The target was an HTH cro/C1-type domain-containing protein from Eubacteriales.

Target sequence, possibly a single domain of that protein: MVQRYHKIQMQRLYEAHPELQYLPAAVHRIARKREMPITSIIAASGLSSSGFYAAMRNCEDFRRLPNLGTFFSLSDALGVSPEKLLSEMRVLAAEDSGQNKAIN

Starting nanobody (VHH) binder, numbered sequentially along the chain: QVQLQESGGGLVQAGGSLRLSCAASGSTSDIYDMGWYRQAPGKLRELVAAITDSGRPYYADSVKGRFTISRDNAKNTVYLQMNSLKAEDTAVYYCNANLGTRRGIGAYWGQGTQVTVSS

The two are predicted to dock like this:
């Protein structure tokens, strides 16, 4: 019961805020633009490799969000503000929505 | 569904050279960066060098000027030229590849190759 209820709440959260799933893509796009290997981002963030990839997979699979401290550490490692990181997630979400609708 | 295969490890005298190779196979089209970590007994795994698909390299301070990373994108292969080897370079060297897409990031690791530098 409790596990099923939590799953439903997480599913509704990602449906209401689809940008949340785009944290991994935003990290990648910012890193590519700044010509930084992902391994350098992991090192600069202070996360373990396993911790970084678990956080990315959880977003991709709509399971858990990274805590705020992890989010800030990623923005610091990327050399961008937390606001810029969030803005990139929203841009990616809008691009996917607009791309699908523009084909019509 | 990427497999990484390292080669080129071995035993070498201090001051000598080795060249490591790591070939990626499988679904390789989304590989963004490749690189090398190393781990000595009793120590944490550490970044050695990495290179982006555009050829931008990064090096740990301990290897700058001695190691050179390069990449052949057509072969999905990364190379680590290790010169002026020191005893502290003794470790298992692991190849790493990071995939990036519009939807996610994934990583793959090789099984590791031993580098031993003797005095």
């Amino acid at each position: 019961m409790v596990q099923r209820y939590h799953k439903i709440q997480m599913q509704r959260l990602y449906e209401a805020h689809p940008e949340l799933q785009y944290l991994p893509a935003a990290v990648h796009r910012i890193a590519r633009k700044r010509e930084m290997p992902i391994t350098s981002i992991i090192a600069a963030s202070g996360l373990s490799s396993s911790g970084f990839y678990a956080a990315m997979r959880n977003c991709e699979d709509f399971r858990r969000l990274p805590n705020l401290g992890t989010f800030f550490s990623l923005s610091d490692a990327l050399g961008v503000s937390p606001e810029k990181l969030l803005s990139e997630m929203r841009v990616l979400a809008a691009e996917d929505s607009g791309q699908n609708k523009a084909i019509n | 569904q990427v497999q990484l295969q390292e080669s080129g490890g071995g035993l070498v005298q201090a001051g000598g050279s080795l060249r490591l190779s790591c070939a990626a196979s499988g679904s390789t089209s989304d590989i963004y960066d490749m690189g090398w970590y190393r781990q000595a007994p009793g120590k944490l795994r550490e970044l050695v060098a990495a290179i982006t698909d555009s050829g931008r390299p990064y090096y740990a301070d301990s290897v700058k000027g001695r190691f050179t990373i390069s990449r052949d994108n057509a072969k999905n292969t990364v190379y680590l030229q290790m010169n002026s080897l020191k005893a502290e370079d003794t470790a298992v060297y692991y190849c790493n590849a990071n995939l990036g897409t519009r939807r996610g990031i994934g990583a793959y690791w090789g099984q590791g190759t031993q580098v031993t530098v003797s005095s």

All structures and binding effects described here were computed, and none is an experimental observation.

## Variant 1: Y32R/R102I/I105W

In the starting design, the first reference, binder Tyr32 lay against target His28, Arg32, Met36 and Ile38. Binder Arg102 formed salt bridges with target Glu95 and Asp96, and binder Ile105 contacted target Pro24, Val27, His28 and Phe52. Replacing all three gave a much poorer predicted binder. No reliable complex emerged, so the loss could not be traced to any single change.

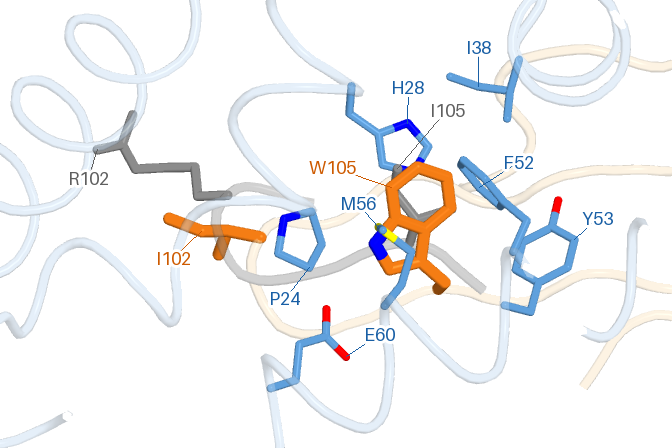
I105W and R102I with target Pro24, His28 and Phe52, showing old side chains in gray, new ones in orange and target residues in blue. Dashes in these pictures mark polar contacts in a single prediction; the description keeps to bonds found in a majority of the models.

## Variant 2: D33S/A107Y

Binder Asp33 touched target Pro37 and hydrogen-bonded to the Ile38 backbone, while binder Ala107 rested on target Tyr53. Predicted binding was greatly reduced, and the binder's placement became uncertain. Serine may have been too short to keep the bond, or tyrosine too large for the space.

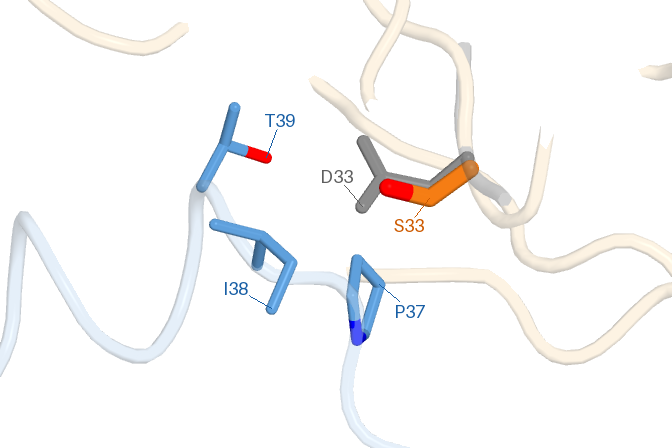
D33S beside target Pro37, Ile38 and Thr39.

## Variant 3: R56N

Arg56, in the binder's CDR2, lay along target Glu35 and formed a salt bridge with it. The variant came out ahead in the prediction and became the reference. Asn56 still touched Glu35 but now hydrogen-bonded to its backbone. A short amide gripping the main chain may have been worth more than an ion pair between flexible side chains.

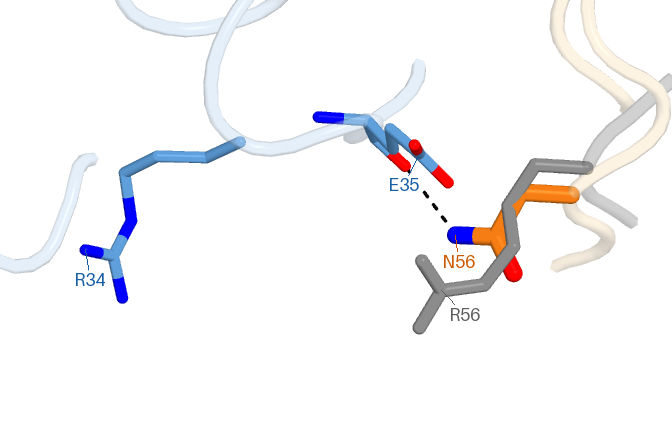
R56N near target Arg34 and Glu35.

## Variant 4: T52D/N56F

Binder Thr52 sat against target Met36 and Pro37, and binder Asn56 held the backbone of target Glu35. The calculation strongly disfavored this pair and gave no dependable pose. Aspartate would bring charge to a nonpolar contact, and phenylalanine has no side-chain hydrogen-bond donor; either could have been responsible.

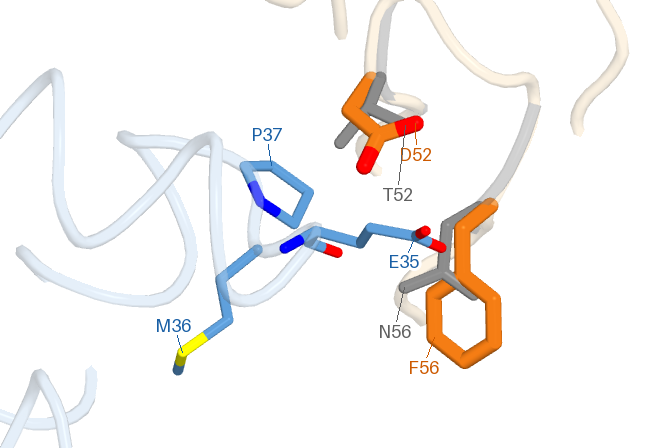
T52D and N56F overlaid on the reference pose, with target Glu35, Met36 and Pro37.

## Variant 5: Y58H/R102Q/R103F

Binder Tyr58 contacted target Pro37 and Ser40. In CDR3, Arg102 paired with target Glu95 and Asp96, and Arg103 with target Asp96 and Gln21. Predicted binding was reduced. His58 kept the tyrosine's contacts and Phe103 settled against target Gln21 and Tyr22, but Gln102 only grazed the target. Losing both arginines' salt bridges probably outweighed the new packing.

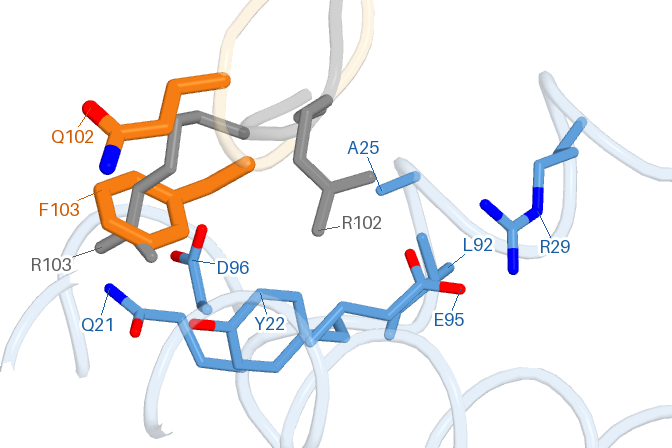
R103F and R102Q with target Gln21, Tyr22, Glu95 and Asp96.

## Variant 6: G104N/G106R

Of these two CDR3 glycines, Gly104 brushed target Pro24, Ala25 and Glu60, and Gly106 made no lasting contact. The variant was a better predicted binder, and both changes were carried forward. Asn104 touched target Met56 and hydrogen-bonded to Glu60, with which Arg106 formed a salt bridge. Binder Ile105 lost a backbone bond to Glu60 but reached Met56. Giving the acidic Glu60 side-chain partners plausibly helped, as might stiffening the loop.

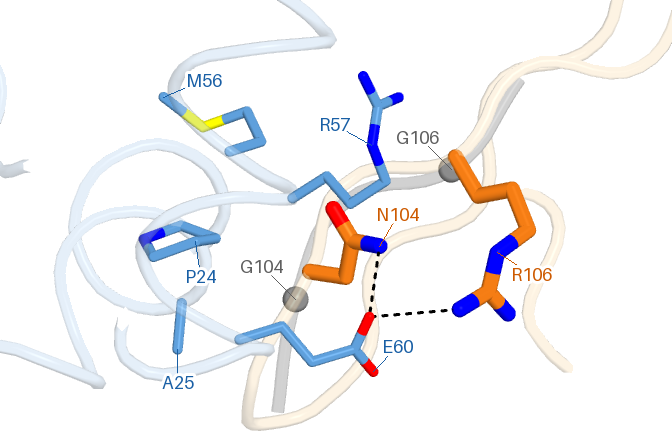
G104N and G106R around target Met56, Arg57 and Glu60.

## Variant 7: R102K/N104A

Binder Arg102 now bonded to the backbone of target Leu92 as well as to Glu95 and Asp96, and binder Asn104 engaged target Met56 and Glu60. This variant came out behind in the prediction. Lys102 hydrogen-bonded to target Gln99 instead, and Ala104 touched Glu60 without bonding to it. Positive charge alone did not preserve the salt bridges, perhaps because lysine lacks arginine's broad array of donors.

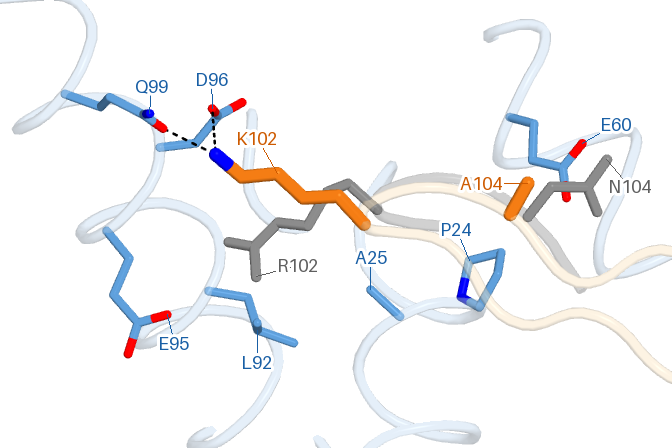
R102K and N104A with target Glu60, Glu95, Asp96 and Gln99.

## Variant 8: T52G

Binder Thr52 covered target Met36 and Pro37. Removing its side chain gave a poorer predicted binder. Gly52 scarcely reached Pro37, and new contacts from binder Tyr32 and Ser54 did not compensate. The threonine probably filled a small space against this target loop.

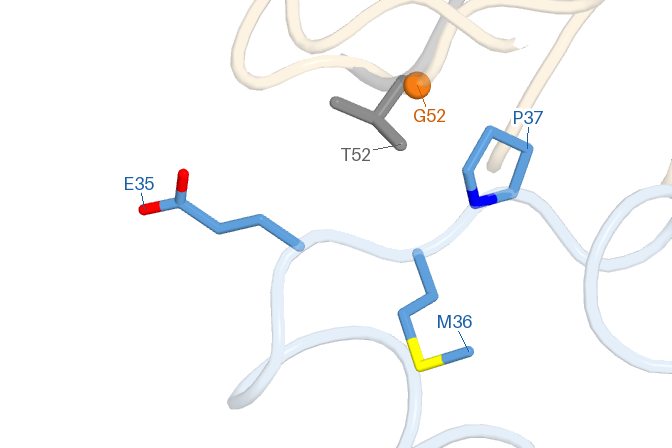
T52G next to target Glu35, Met36 and Pro37.

## Variant 9: I105M

Binder Ile105 nestled among target Pro24, Val27, His28, Ile38, Phe52 and Met56. Methionine was disfavored by the calculation. It reached target Tyr53 but lost Val27 and Met56, while binder Tyr32 slipped off target His28 and Ala31. A compact, branched side chain apparently fitted this pocket better than a flexible, linear one.

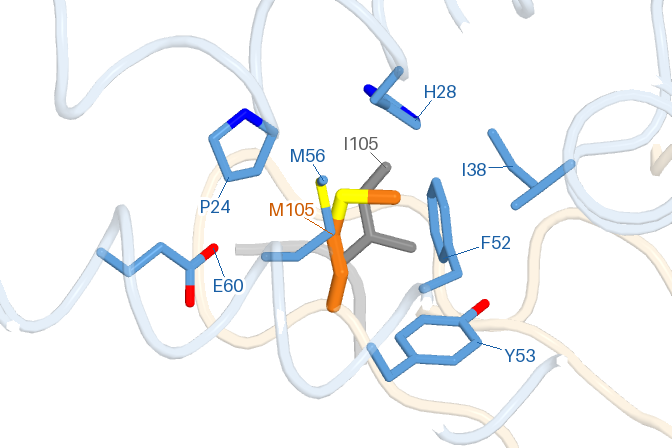
I105M among target Pro24, His28, Ile38, Phe52 and Met56.

## Variant 10: T52F/N56D

Binder Thr52 and Asn56 together bordered the target loop from Glu35 to Pro37. Predicted binding fell sharply, with no well-defined complex. Phenylalanine may have overfilled the threonine's place, while aspartate would remove a hydrogen-bond donor and put negative charge beside Glu35.

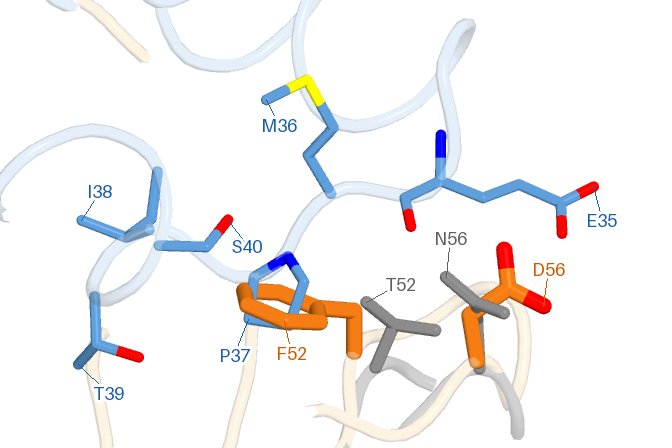
T52F and N56D overlaid on the reference pose, along target Glu35 to Ser40.

## Variant 11: R102S

Binder Arg102 bonded to target Leu92, Glu95 and Asp96, but also lay near the like-charged target Arg29. With serine here, predicted binding was reduced. Ser102 made only a glancing contact with target Ala25. This isolated change suggested that the arginine's bonds outweighed any repulsion from Arg29.

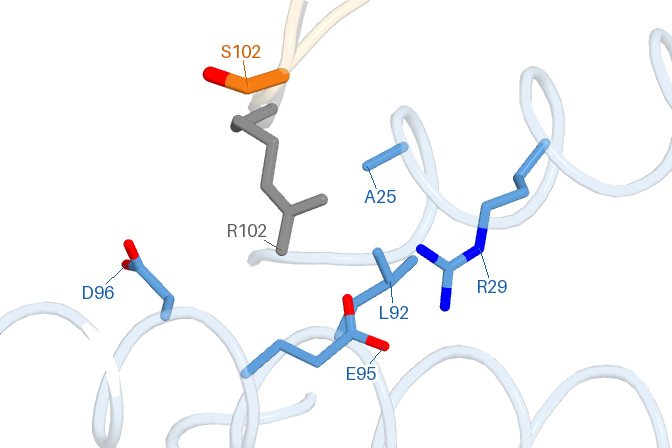
R102S with target Ala25, Arg29, Glu95 and Asp96.

## Variant 12: N98V

Binder Asn98 touched target Ile38 and hydrogen-bonded to Tyr53. Predicted binding was essentially unchanged, and the reference was retained. Val98 kept the Ile38 contact without the bond, which therefore seemed dispensable, although a new contact between binder Ile105 and Tyr53 may have offset its loss.

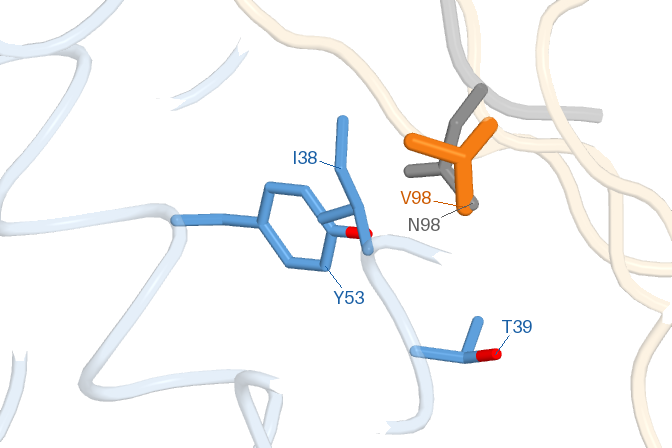
N98V near target Ile38, Thr39 and Tyr53.

## Variant 13: Y32S/N104Y

Binder Tyr32 spanned target His28, Ala31, Arg32, Met36 and Ile38, bonding to the Ala31 and Met36 backbones. Binder Asn104 hydrogen-bonded to target Glu60. The pair came out behind in the prediction. Ser32 was nearly out of reach of the target, and Tyr104 leaned on Glu60 without bonding. Losing the broad aromatic contact at position 32 was a likely cost, though it was not tested alone.

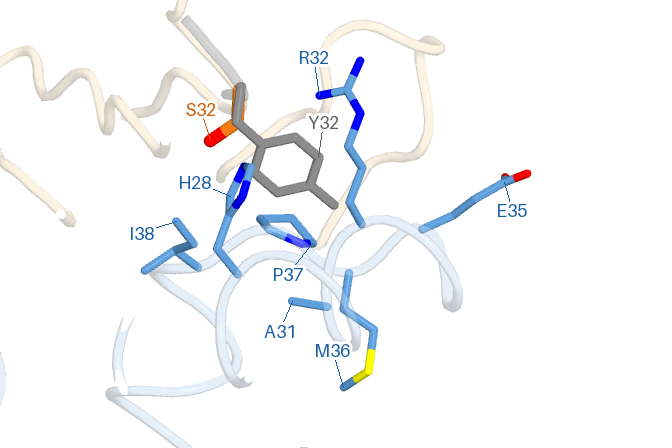
Y32S facing target His28, Ala31, Arg32, Met36 and Ile38.

## Variant 14: A50V/S54N/R103H

Binder Ala50 touched target Pro37, Ser54 skimmed target Glu35, and Arg103 contacted target Gln21 and Glu60. Predicted binding was improved, and all three changes entered the reference. Val50 stayed on Pro37 and Asn54 remained peripheral. His103 kept a hydrogen bond to Gln21, added packing against target Tyr22 and formed a main-chain bond with Glu60. The histidine offered the most visible explanation, but valine's extra bulk may also have contributed.

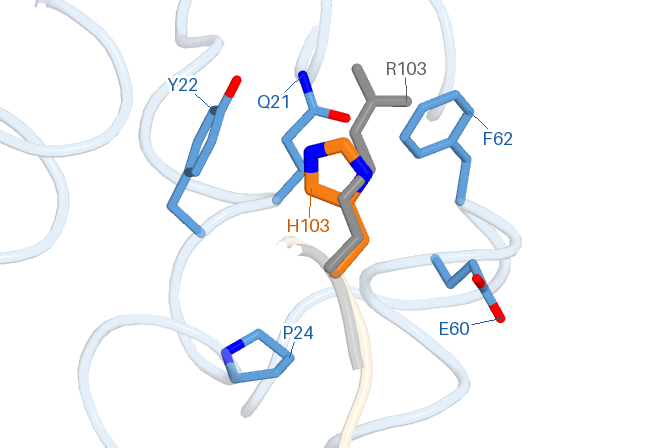
R103H with target Gln21, Tyr22 and Glu60.

## Variant 15: H103S/I105L/A107N

Binder His103 contacted target Gln21, Tyr22 and Glu60, Ile105 occupied the pocket around target Phe52, and Ala107 met target Tyr53. The result was a far poorer predicted binder that could not be placed reliably. Reshaping three CDR3 contacts at once may have unseated the loop.

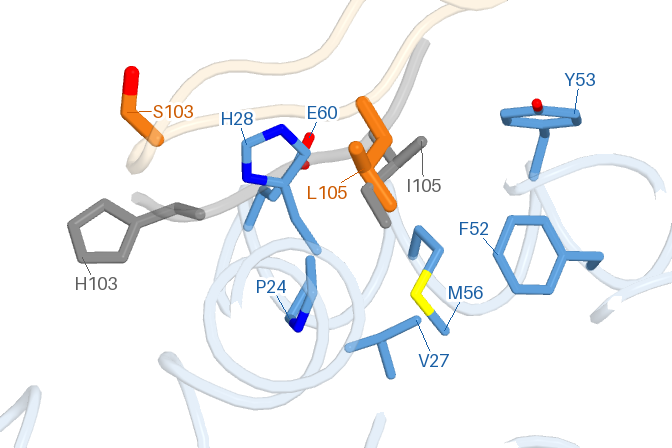
I105L and H103S with target Pro24, His28, Phe52 and Glu60.

## Variant 16: H103R/N104A/I105F

Binder His103 lay against target Gln21 and Tyr22, Asn104 bonded to target Glu60 and the Arg57 backbone, and Ile105 filled its pocket. The variant fell far behind in the prediction. Arg103 found a salt bridge with target Asp96, but Ala104 lost both bonds, and Phe105 contacted target Tyr53 in place of Phe52. The new salt bridge apparently could not offset the lost bonds and altered fit.

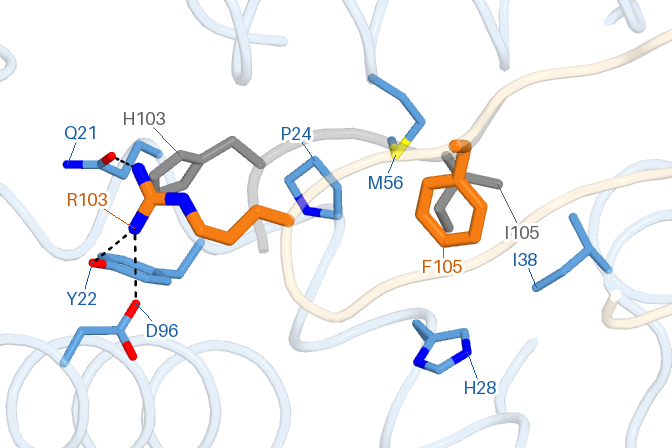
I105F and H103R with target Gln21, Tyr22, His28, Met56 and Asp96.

## Variant 17: Y58E

In this reference, binder Tyr58 rested on target Pro37 and hydrogen-bonded to the Glu35 backbone. Glutamate was heavily disfavored by the calculation, which settled on no credible pose. It probably both removed a favorable ring–proline contact and introduced repulsion from Glu35.

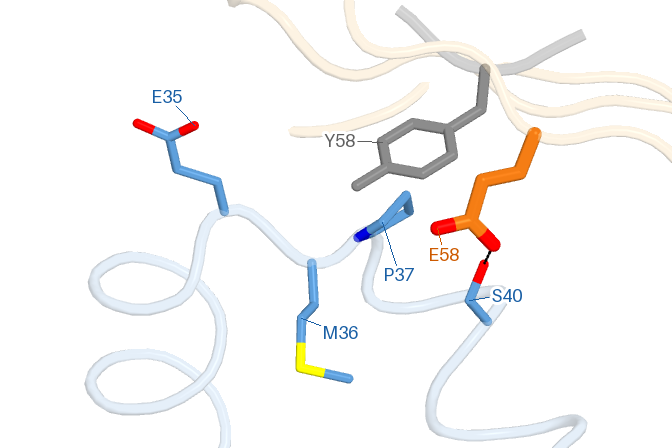
Y58E beside target Glu35, Pro37 and Ser40.

## Variant 18: Y32Q/N56Y/Y58M

Binder Tyr32 bonded to the backbones of target Ala31, Arg32 and Met36, while binder Asn56 and Tyr58 bonded to that of target Glu35. Predicted binding was severely reduced, and the pose was unresolved. The changes may have dismantled this network of main-chain bonds, though their separate effects were unknown.

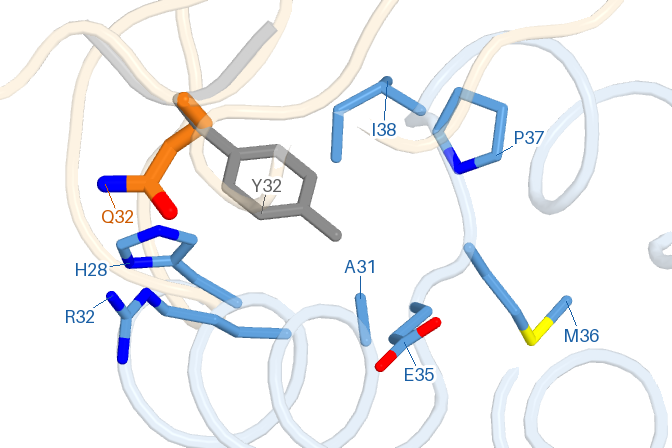
Y32Q overlaid on the reference pose, with target His28, Ala31, Arg32 and Met36.

## Variant 19: D53N/T101S/R102L

Binder Asp53 formed a salt bridge with target Arg32, Thr101 lightly touched target Pro24 and Ala25, and Arg102 paired with target Glu95 and Asp96. This was a much poorer predicted binder, with no trustworthy pose. Neutralizing charged partners at two separate sites was the likeliest cause.

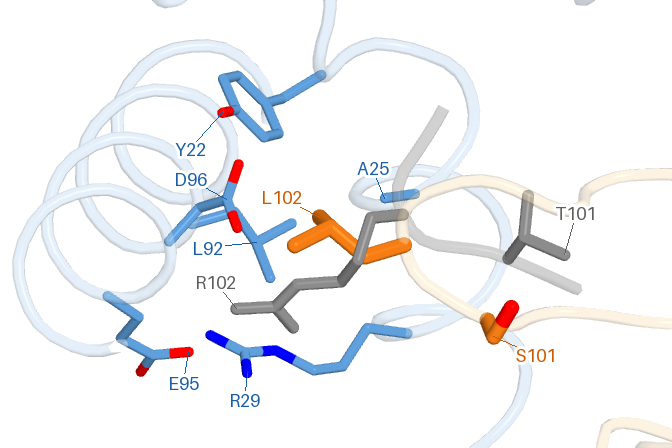
R102L and T101S with target Ala25, Arg29, Glu95 and Asp96.

## What the predictions favored

The best design was variant 14, which carried A50V/S54N/R56N/R103H/G104N/G106R. It was a far better predicted binder than the starting design, and its interface was modelled with confidence.

Final sequence: QVQLQESGGGLVQAGGSLRLSCAASGSTSDIYDMGWYRQAPGKLRELVAVITDNGNPYYADSVKGRFTISRDNAKNTVYLQMNSLKAEDTAVYYCNANLGTRHNIRAYWGQGTQVTVSS

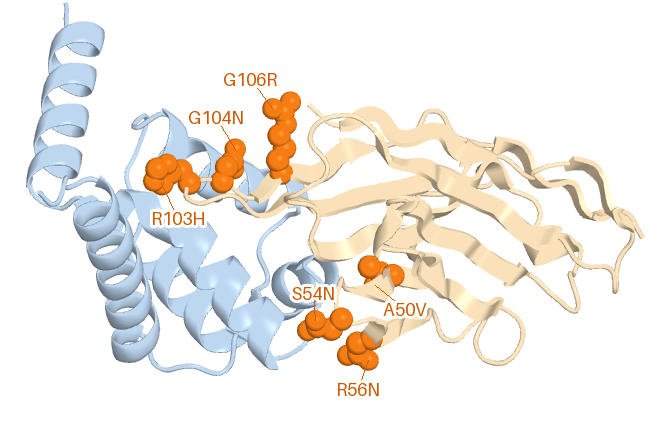
The final complex, with the target in pale blue, the binder in pale orange and side chains that differ from the start as orange spheres.

The predictions favored a binder with close-fitting nonpolar contacts and hydrogen bonds to the target's main chain. Branched Ile105 suited the pocket lined by target Pro24, Val27, His28, Ile38, Phe52 and Met56, and aromatic Tyr32 covered the neighboring surface. Around the target's Glu35–Pro37 loop, the preferred binder residues were a modest side chain at position 52 (threonine), a neutral amide at 56 and tyrosine at 58, accompanied by Asp33 and Val50.

Polar contacts completed the interface. The calculation favored binder Arg102 opposite target Glu95 and Asp96, and the best design kept Asp53 opposite target Arg32. His103 and Asn104 engaged target Gln21, Tyr22 and Glu60, although each arrived with other changes. Arg106 came with Asn104, but its salt bridge did not persist in the final model. Binder position 98 tolerated valine.

The predictions argued against removing the side chain at binder position 52, shortening Arg102, exchanging Ile105 even for methionine, or placing an acid at position 58, near target Glu35. Replacing Tyr32 and adding bulk at 52, 105 or 107 also appeared unfavorable, though only in combination with other changes.